Shaping a minibinder against a YtkA-like domain

The target is a YtkA-like domain-containing protein from Betaproteobacteria. Its binding site is mostly loops, with some strand alongside, and mixes aromatic side chains with polar groups. The binder has 64 residues, with two helices.

Target: MRLRSALAGLLIAAPALACDPGLPGGDAARIEGQRYVLAWRPRPAPIRLGEFFALEIAVCARDGASVPTMLRVDAQMPEHRHGMNYRPSVARAGEGRFVASGLLFHMPGRWELAFDLRAAEHGETLRASVTIP

Starting binder: EEEEENEDEEFTDEYIKSDGAVVAKQLRRLKEKGPGAFTEQELEVLKSAIKKYIRMLRKKAEKQ

Predicted starting complex, target first:
Amino acid sequence: MRLRSALAGLLIAAPALACDPGLPGGDAARIEGQRYVLAWRPRPAPIRLGEFFALEIAVCARDGASVPTMLRVDAQMPEHRHGMNYRPSVARAGEGRFVASGLLFHMPGRWELAFDLRAAEHGETLRASVTIP
Amino acid sequence: EEEEENEDEEFTDEYIKSDGAVVAKQLRRLKEKGPGAFTEQELEVLKSAIKKYIRMLRKKAEKQ
């Protein structure tokens, strides 16, 4: 005797799927954290050496976490032990939505983006690598 | 705003050259198209990048 599939129908939703930050278009990158899931993409795309870009960022909170109220963005090259020469500006664009502006990568190689998310009494830093040819 | 670098950081010639080339590229864009081609934040970032670049060159010269 086999069990009916309808009895297990609620097991399909994973926390990451229930927490879908959703950016329009198909070019967003995704980072799954403990408290947050973050999607981001550069504008313009792709990121080019020595050209200013912005990041469109969307974040959703997993169960038990508050929607973040503040985001800081930084970038560094781990292999060169240098941070970014300038500080990007981050503006809120809605609940869980941010735009980081004024990013400029000045060397080819691997850059690590850091998204430092804060809510009332907790936070999380999410990281992504970008390689500039 | 200005960023300070720790004394253990080394500024290779490659790093300084690459940073200088990016600054030069953006200055050419400013000269050709004017400040209207930039957001206010981009102009502030460029200003900071120039200051940082000059600071790196001064530190390199002091070690020679």
């Amino acid at each position: 005797m086999r069990l009916r599939s309808a009895l297990a129908g609620l097991l399909i939703a994973a926390p990451a799927l229930a927490c879908d930050p959703g950016l329009p278009g198909g070019d967003a990158a995704r980072i799954e954290g403990q408290r947050y899931v973050l999607a981001w993409r550069p504008r313009p795309a792709p990121i080019r050496l020595g050209e200013f870009f912005a990041l469109e960022i969307a974040v959703c909170a997993r169960d038990g976490a508050s929607v973040p109220t503040m985001l800081r963005v930084d970038a560094q090259m781990p292999e060169h032990r240098h941070g970014m020469n300038y500080r990007p500006s981050v503006a809120r664009a809605g609940e869980g939505r941010f735009v980081a502006s004024g990013l400029l990568f000045h060397m080819p190689g691997r850059w690590e983006l850091a998204f430092d998310l804060r809510a009332a009494e907790h936070g999380e830093t999410l990281r992504a690598s970008v390689t500039i040819p | 705003e200005e960023e300070e670098e720790n004394e253990d950081e080394e500024f290779t010639d490659e790093y300084i050259k690459s940073d200088g080339a990016v600054v030069a590229k953006q200055l050419r864009r400013l000269k050709e198209k004017g400040p209207g081609a930039f957001t206010e934040q981009e102009l502030e970032v460029l200003k900071s990048a120039i200051k940082k670049y000059i600071r790196m060159l001064r530190k390199k010269a002091e070690k020679q």

Every structure and binding effect here is computed, not observed. Each round edits the best design so far, called the parent. Positions refer to the binder, while names like F52 refer to the target unless marked otherwise.

1. Q: Which way does predicted affinity move with E to L at position 42 and L to F at position 46? A: Sharply downward. In the parent, these second-helix residues meet F52, the glutamate closely and the leucine only lightly. The variant has no reliable bound pose, and the two edits' effects cannot be separated.

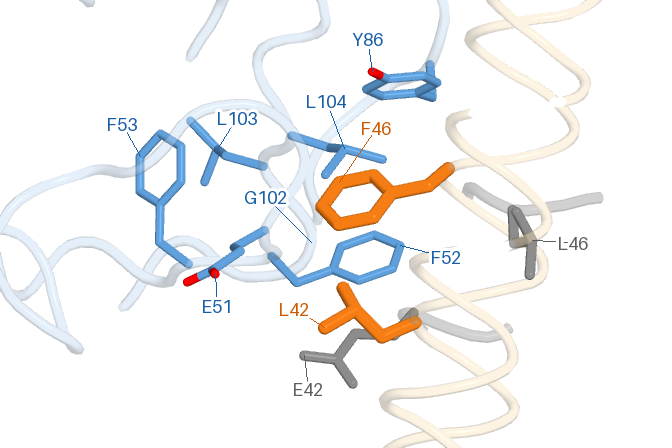
Edits at positions 42 and 46 near F52 and Y86, overlaid on the parent's pose, with old side chains gray, new ones orange and target residues blue. The close-ups each come from a single predicted structure, whose polar contacts are dashed; the description keeps to bonds found in a majority of the models.

2. Q: What is the net effect on predicted binding of E to D at position 1 and Q to K at position 41? A: A gain, and both carry forward. The binder's first residue loses a faint touch on R87. In the second helix, lysine keeps glutamine's contact with S89, adds P88 and hydrogen-bonds to the R87 backbone. Its longer reach is the likelier cause, though the edits come together.

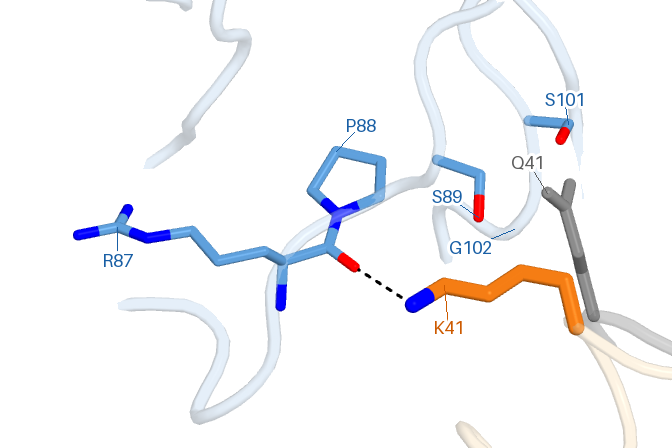
Q to K at position 41, beside R87, P88 and S89.

3. Q: How is K to A at position 41 predicted to fare against the parent? A: Far worse. No dependable pose emerges. Alanine can neither stretch along P88 and S89 nor offer a side-chain hydrogen bond to R87, suggesting that the lysine is an anchor.

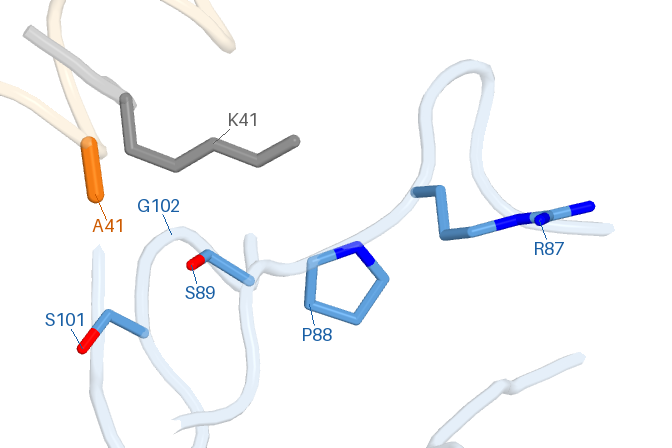
K to A at position 41, beside R87, P88 and S89.

4. Q: Is the variant with S to Q at position 18, E to V at position 42 and S to Y at position 48 a predicted gain, loss or neutral? A: A large loss, with no trustworthy pose. The parent's serines, in the first and second helices, hydrogen-bond to the backbones of H106 and N85 respectively. Larger residues may not fit, but the F52 contact at position 42 is altered too.

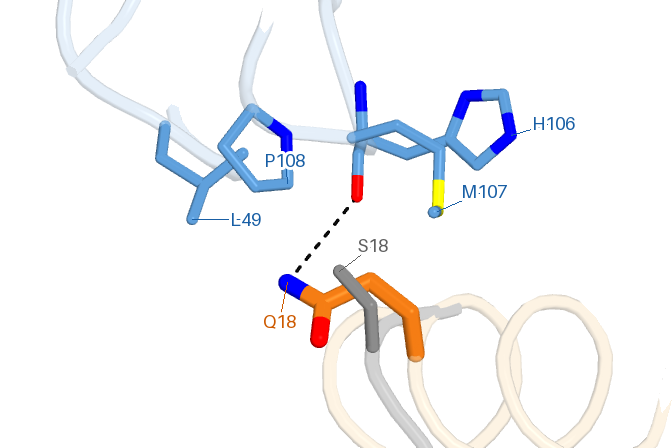
S to Q at position 18, near H106, M107 and P108.

5. Q: Do S to Y at position 18, V to T at position 22 and Q to E at position 26 push predicted affinity up or down? A: Far down, leaving the pose uncertain. Along the first helix, tyrosine replaces the small partner of H106, and threonine brings a hydroxyl to where valine nestles among L49, G50, L104 and H106. Glutamate lacks the amide that can donate a hydrogen bond to the G50 backbone. Any could be responsible.

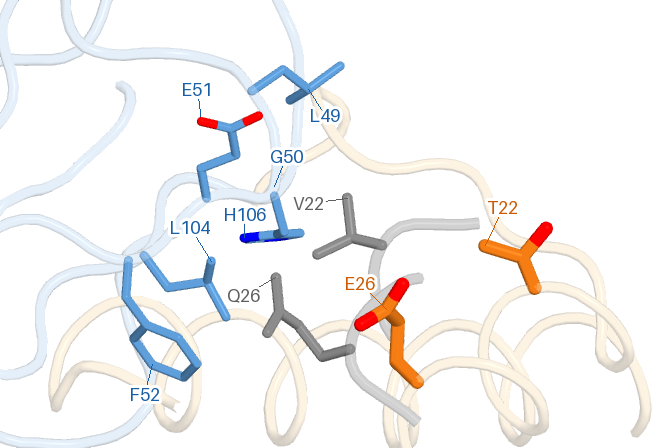
Edits at positions 22 and 26, overlaid on the parent's pose near G50, F52, L104 and H106.

6. Q: Which direction does predicted affinity take with S to N at position 48? A: It stays about put, so the parent stands. Asparagine gives up the N85 backbone bond and only grazes Y86, while the binder's V45 leaves L104. These contacts appear dispensable here.

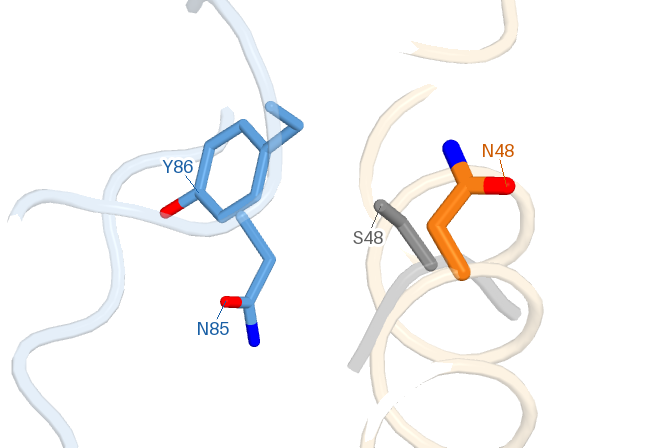
S to N at position 48, beside N85 and Y86.

7. Q: What is the net predicted effect of E to K at position 42? A: A large loss in binding, with no settled pose. Glutamate rests against F52, and the swap reverses its charge. Packing on an uncharged ring does not explain such sensitivity.

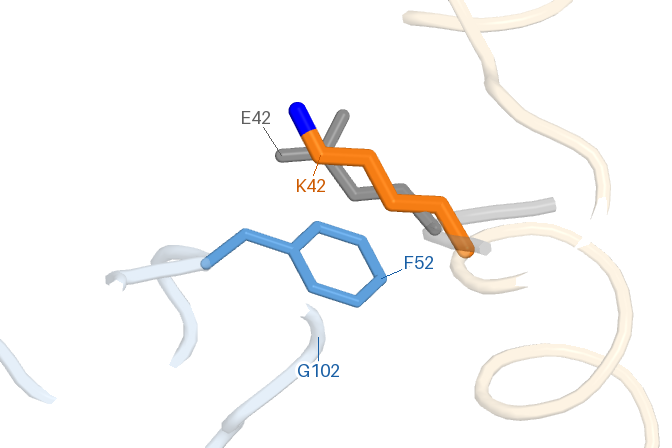
E to K at position 42, near F52 and G102.

8. Q: How does the variant with E to Q at position 10 and F to M at position 38 fare in the predictions? A: Worse. Both sit in binder loops. Position 10 loses its light contact with R81 and H82, while methionine still meets F52. Losing either a charge near R81 or an aromatic partner for F52 could matter.

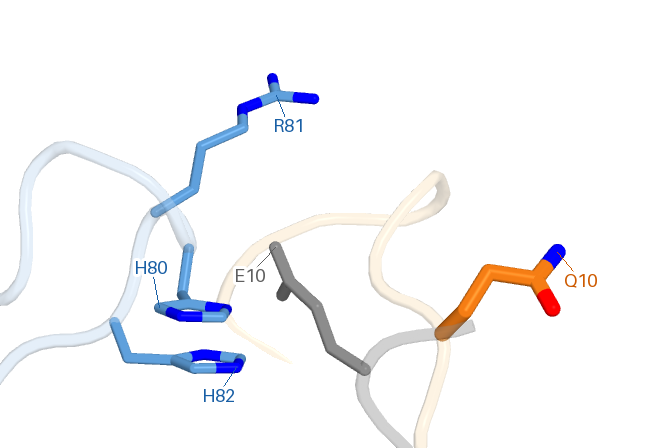
E to Q at position 10, near H80, R81 and H82.

9. Q: Gain, loss or neutral: what is predicted for Y to E at position 15? A: A gain, giving a new parent. Both side chains lie against M107 from the first helix, so the contacts leave this unexplained. A carboxylate may suit the nearby target histidines.

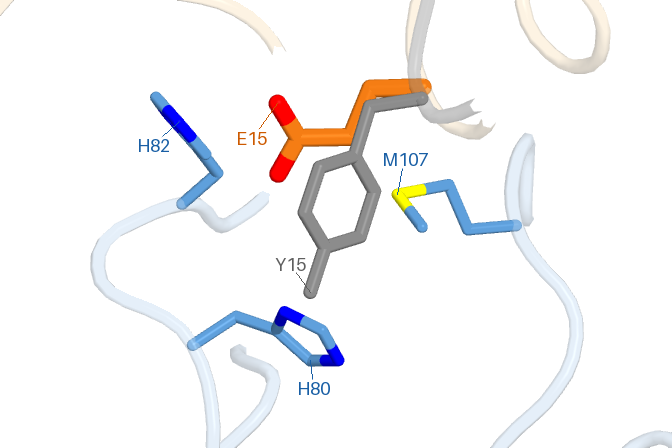
Y to E at position 15, near H80, H82 and M107.

10. Q: Does predicted affinity go up or down with D to A at position 19, Q to M at position 26 and K to Q at position 52? A: Steeply down. In the first helix, alanine only brushes H106, where aspartate sat snugly. Methionine keeps F52 and reaches L104 but forfeits the G50 backbone bond. The second helix's new glutamine bonds to H82, yet the binder's V22 leaves L104 and its K41 leaves P88. New contacts apparently fail to repay the losses.

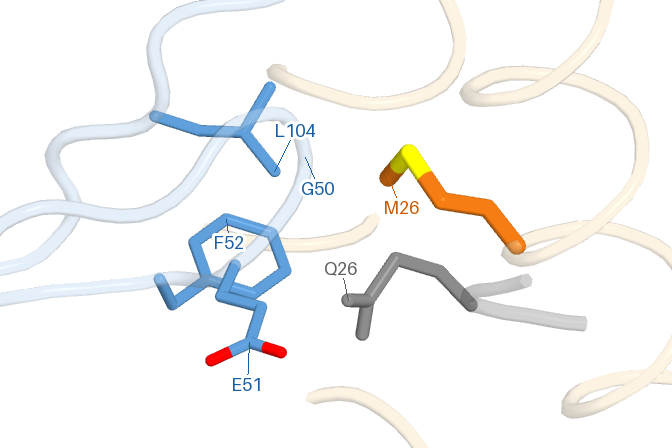
Q to M at position 26, near G50, F52 and L104.

11. Q: Where does predicted affinity move with D to Q at position 19? A: Upward, and the edit is kept. Both residues pack against H106, so no new contact explains it. Glutamine is longer, uncharged and more comfortable in a helix, any of which might help.

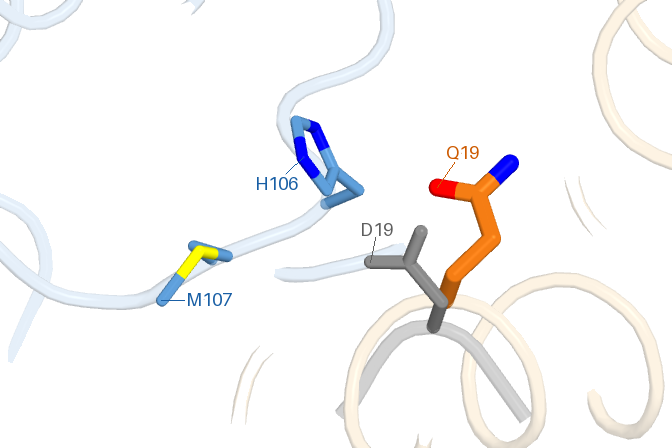
D to Q at position 19, beside H106 and M107.

12. Q: What is the net effect on modelled binding of E to V at position 42? A: A large loss, with no credible pose. This time valine is tested alone. It is shorter than glutamate and, like lysine, lacks the acidic group, so hydrophobicity beside F52 seems not to be enough.

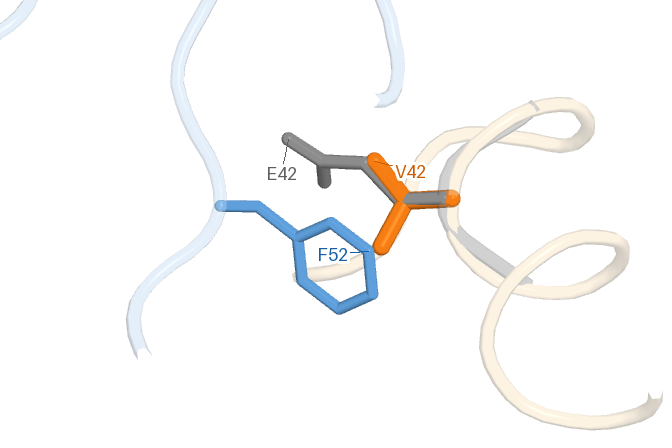
E to V at position 42, beside F52.

13. Q: How is E to G at position 15 expected to fare? A: Far worse. Contact with M107 fades, and the binder's E9 loses its hydrogen bond to H82, although its E10 settles against that histidine. Glycine removes the side chain and may also loosen the helix.

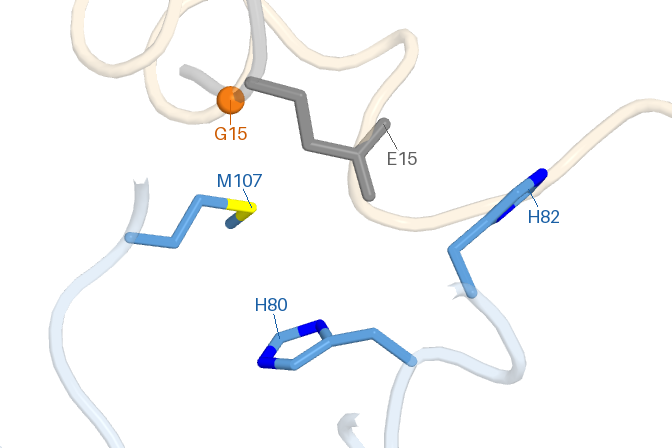
E to G at position 15, near H80, H82 and M107.

14. Q: Are F to Y at position 11 and A to Q at position 49 together a predicted gain, loss or neutral? A: A gain, and both join the parent. Neither old residue holds a lasting contact. Now the loop tyrosine leans on H82 and the second-helix glutamine on Y86. The binder's S18 bonds to the H106 backbone and its V22 gains L49, while its V45 loses L104. Broader coverage probably helps, though neither edit is isolated.

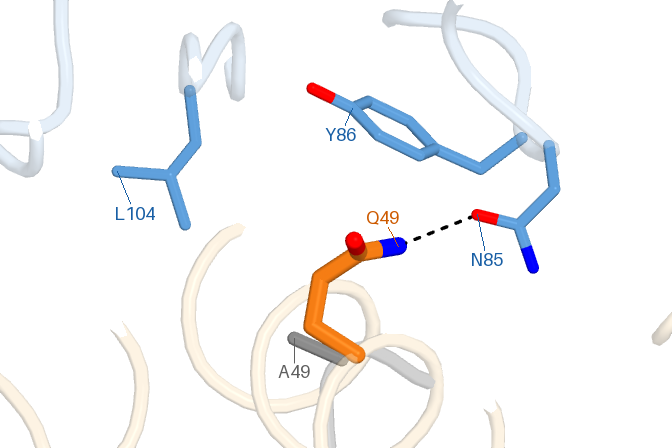
A to Q at position 49, near N85, Y86 and L104.

15. Q: Do K to Q at position 41 and Q to I at position 49 raise or lower predicted affinity? A: They lower it. Glutamine keeps R87 and S89 but misses P88. Isoleucine keeps Y86 and adds L104, but the binder's E15 and S18 lose their hydrogen bonds to H106. The extra hydrophobic contact seems not to compensate.

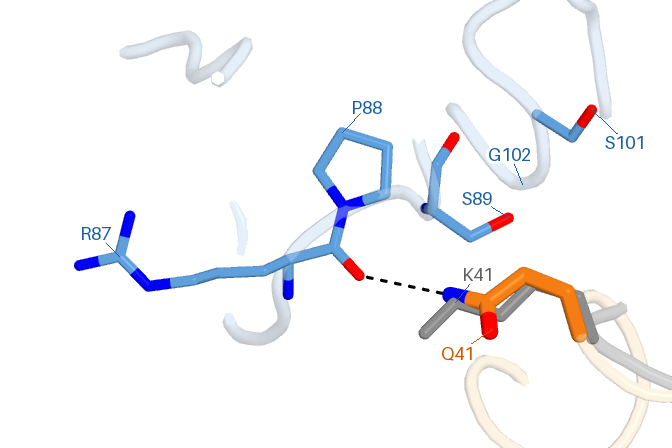
K to Q at position 41, beside R87, P88 and S89.

16. Q: Which way does predicted affinity move with Q to M at position 19, G to S at position 36 and K to R at position 52? A: Upward, and all three are kept. Methionine still packs on H106, and loop position 36 stays clear of the target. Arginine retains lysine's contact with N85 and adds a hydrogen bond to the G83 backbone, a plausible but unisolated contributor.

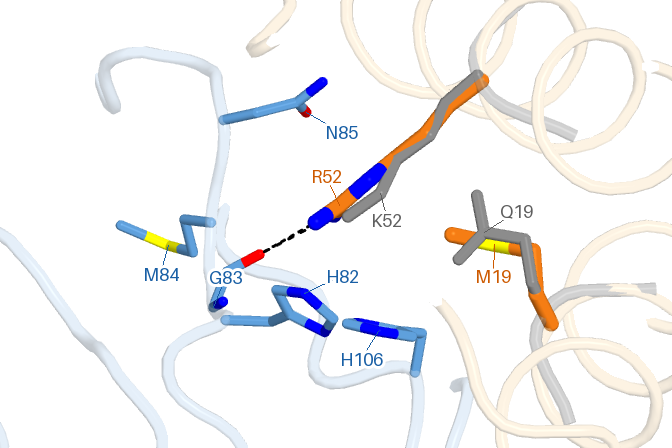
Edits at positions 19 and 52, near G83, N85 and H106.

17. Q: What net effect is predicted for E to R at position 15 and Q to N at position 49? A: A large loss in binding. The parent's glutamate hydrogen-bonds to H82 and H106, whereas arginine drops those bonds for the H80 backbone. The shorter asparagine loses glutamine's bond to N85 and only skims Y86. The binder's R52 gains a bond to H82, but its Y11 leaves that residue. Both edits plausibly hurt.

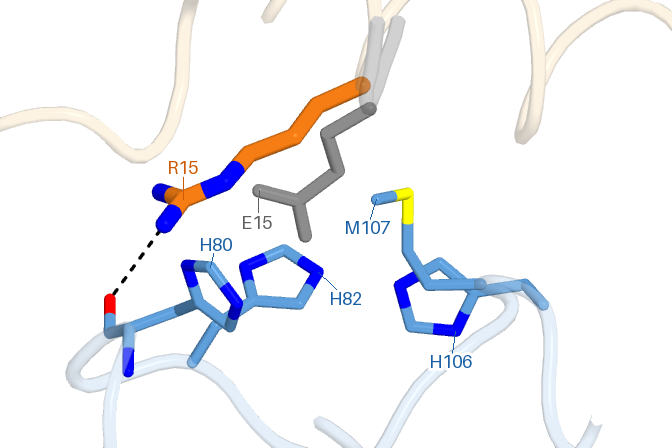
E to R at position 15, near H80, H82, H106 and M107.

18. Q: How does L to E at position 46 fare in the predictions? A: Far worse. Either residue only grazes F52, but the binder's V22 loses L49 and L104, and its E15 packs less well on H106. Leucine may support the arrangement of the helices, which a charge could disturb.

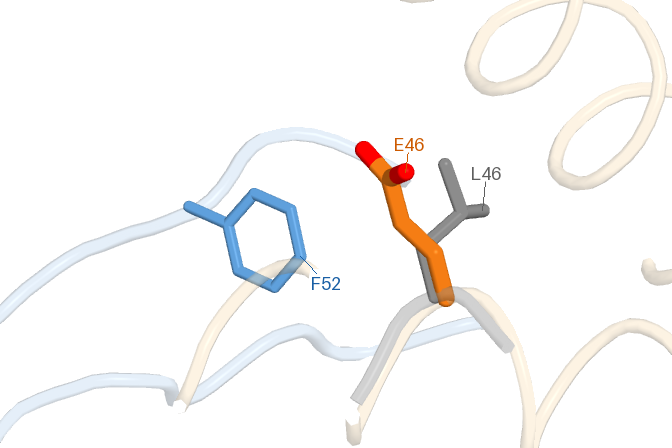
L to E at position 46, near F52.

19. Q: Is the variant with K to E at position 25, R to M at position 29 and E to L at position 42 a predicted gain, loss or neutral? A: A large loss, with no convincing pose. In the first helix, position 25 trades a salt bridge with E51 for likely repulsion, and position 29 loses an arginine that brushes F52. The glutamate at position 42 goes too, so blame cannot be assigned.

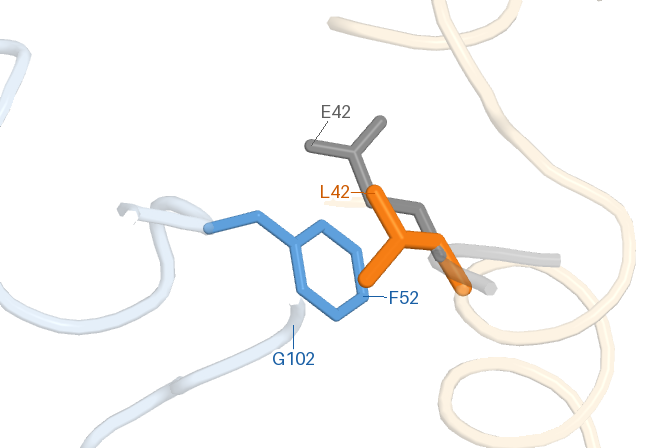
E to L at position 42, near F52 and G102.

The best design comes from round 16. It is predicted to bind far better than the start, with a confidently modelled interface. It carries the binder residues D1, Y11, E15, M19, S36, K41, Q49 and R52.

Final binder: DEEEENEDEEYTDEEIKSMGAVVAKQLRRLKEKGPSAFTEKELEVLKSQIKRYIRMLRKKAEKQ

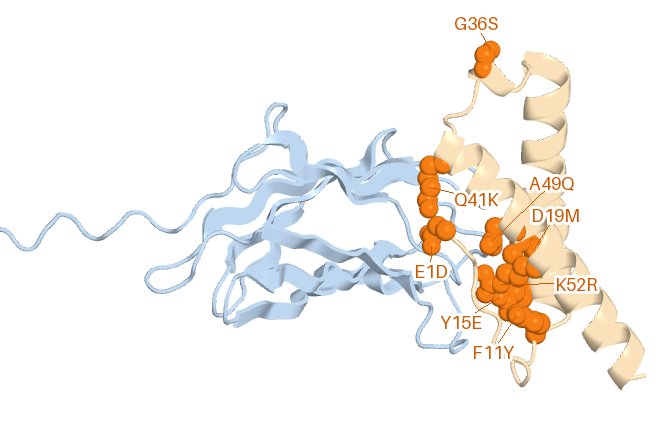
The final complex, with the target pale blue, the binder pale orange and side chains that differ from the start as orange spheres.

So what does this target want? In the first helix, the predictions favor glutamate at position 15, between H82, H106 and M107, and a longer, uncharged side chain at position 19, against H106. The best design also keeps serine at 18 and glutamine at 26 for backbone hydrogen bonds, valine at 22 for packing and lysine at 25 for E51, though none is tested alone.

In the second helix, the predictions favor lysine at position 41, reaching R87 through S89, glutamate at 42 beside F52, and leucine at 46. Valine at 45 covers F52 and Y86. With less certainty, they favor glutamine at 49 and arginine at 52 along the target loop from G83 to Y86, and tyrosine at loop position 11 against H82.

They argue against stripping the side chain from position 15 or 41, putting an acid at 46, or replacing the glutamate at 42: every variant that does so is predicted to bind far worse.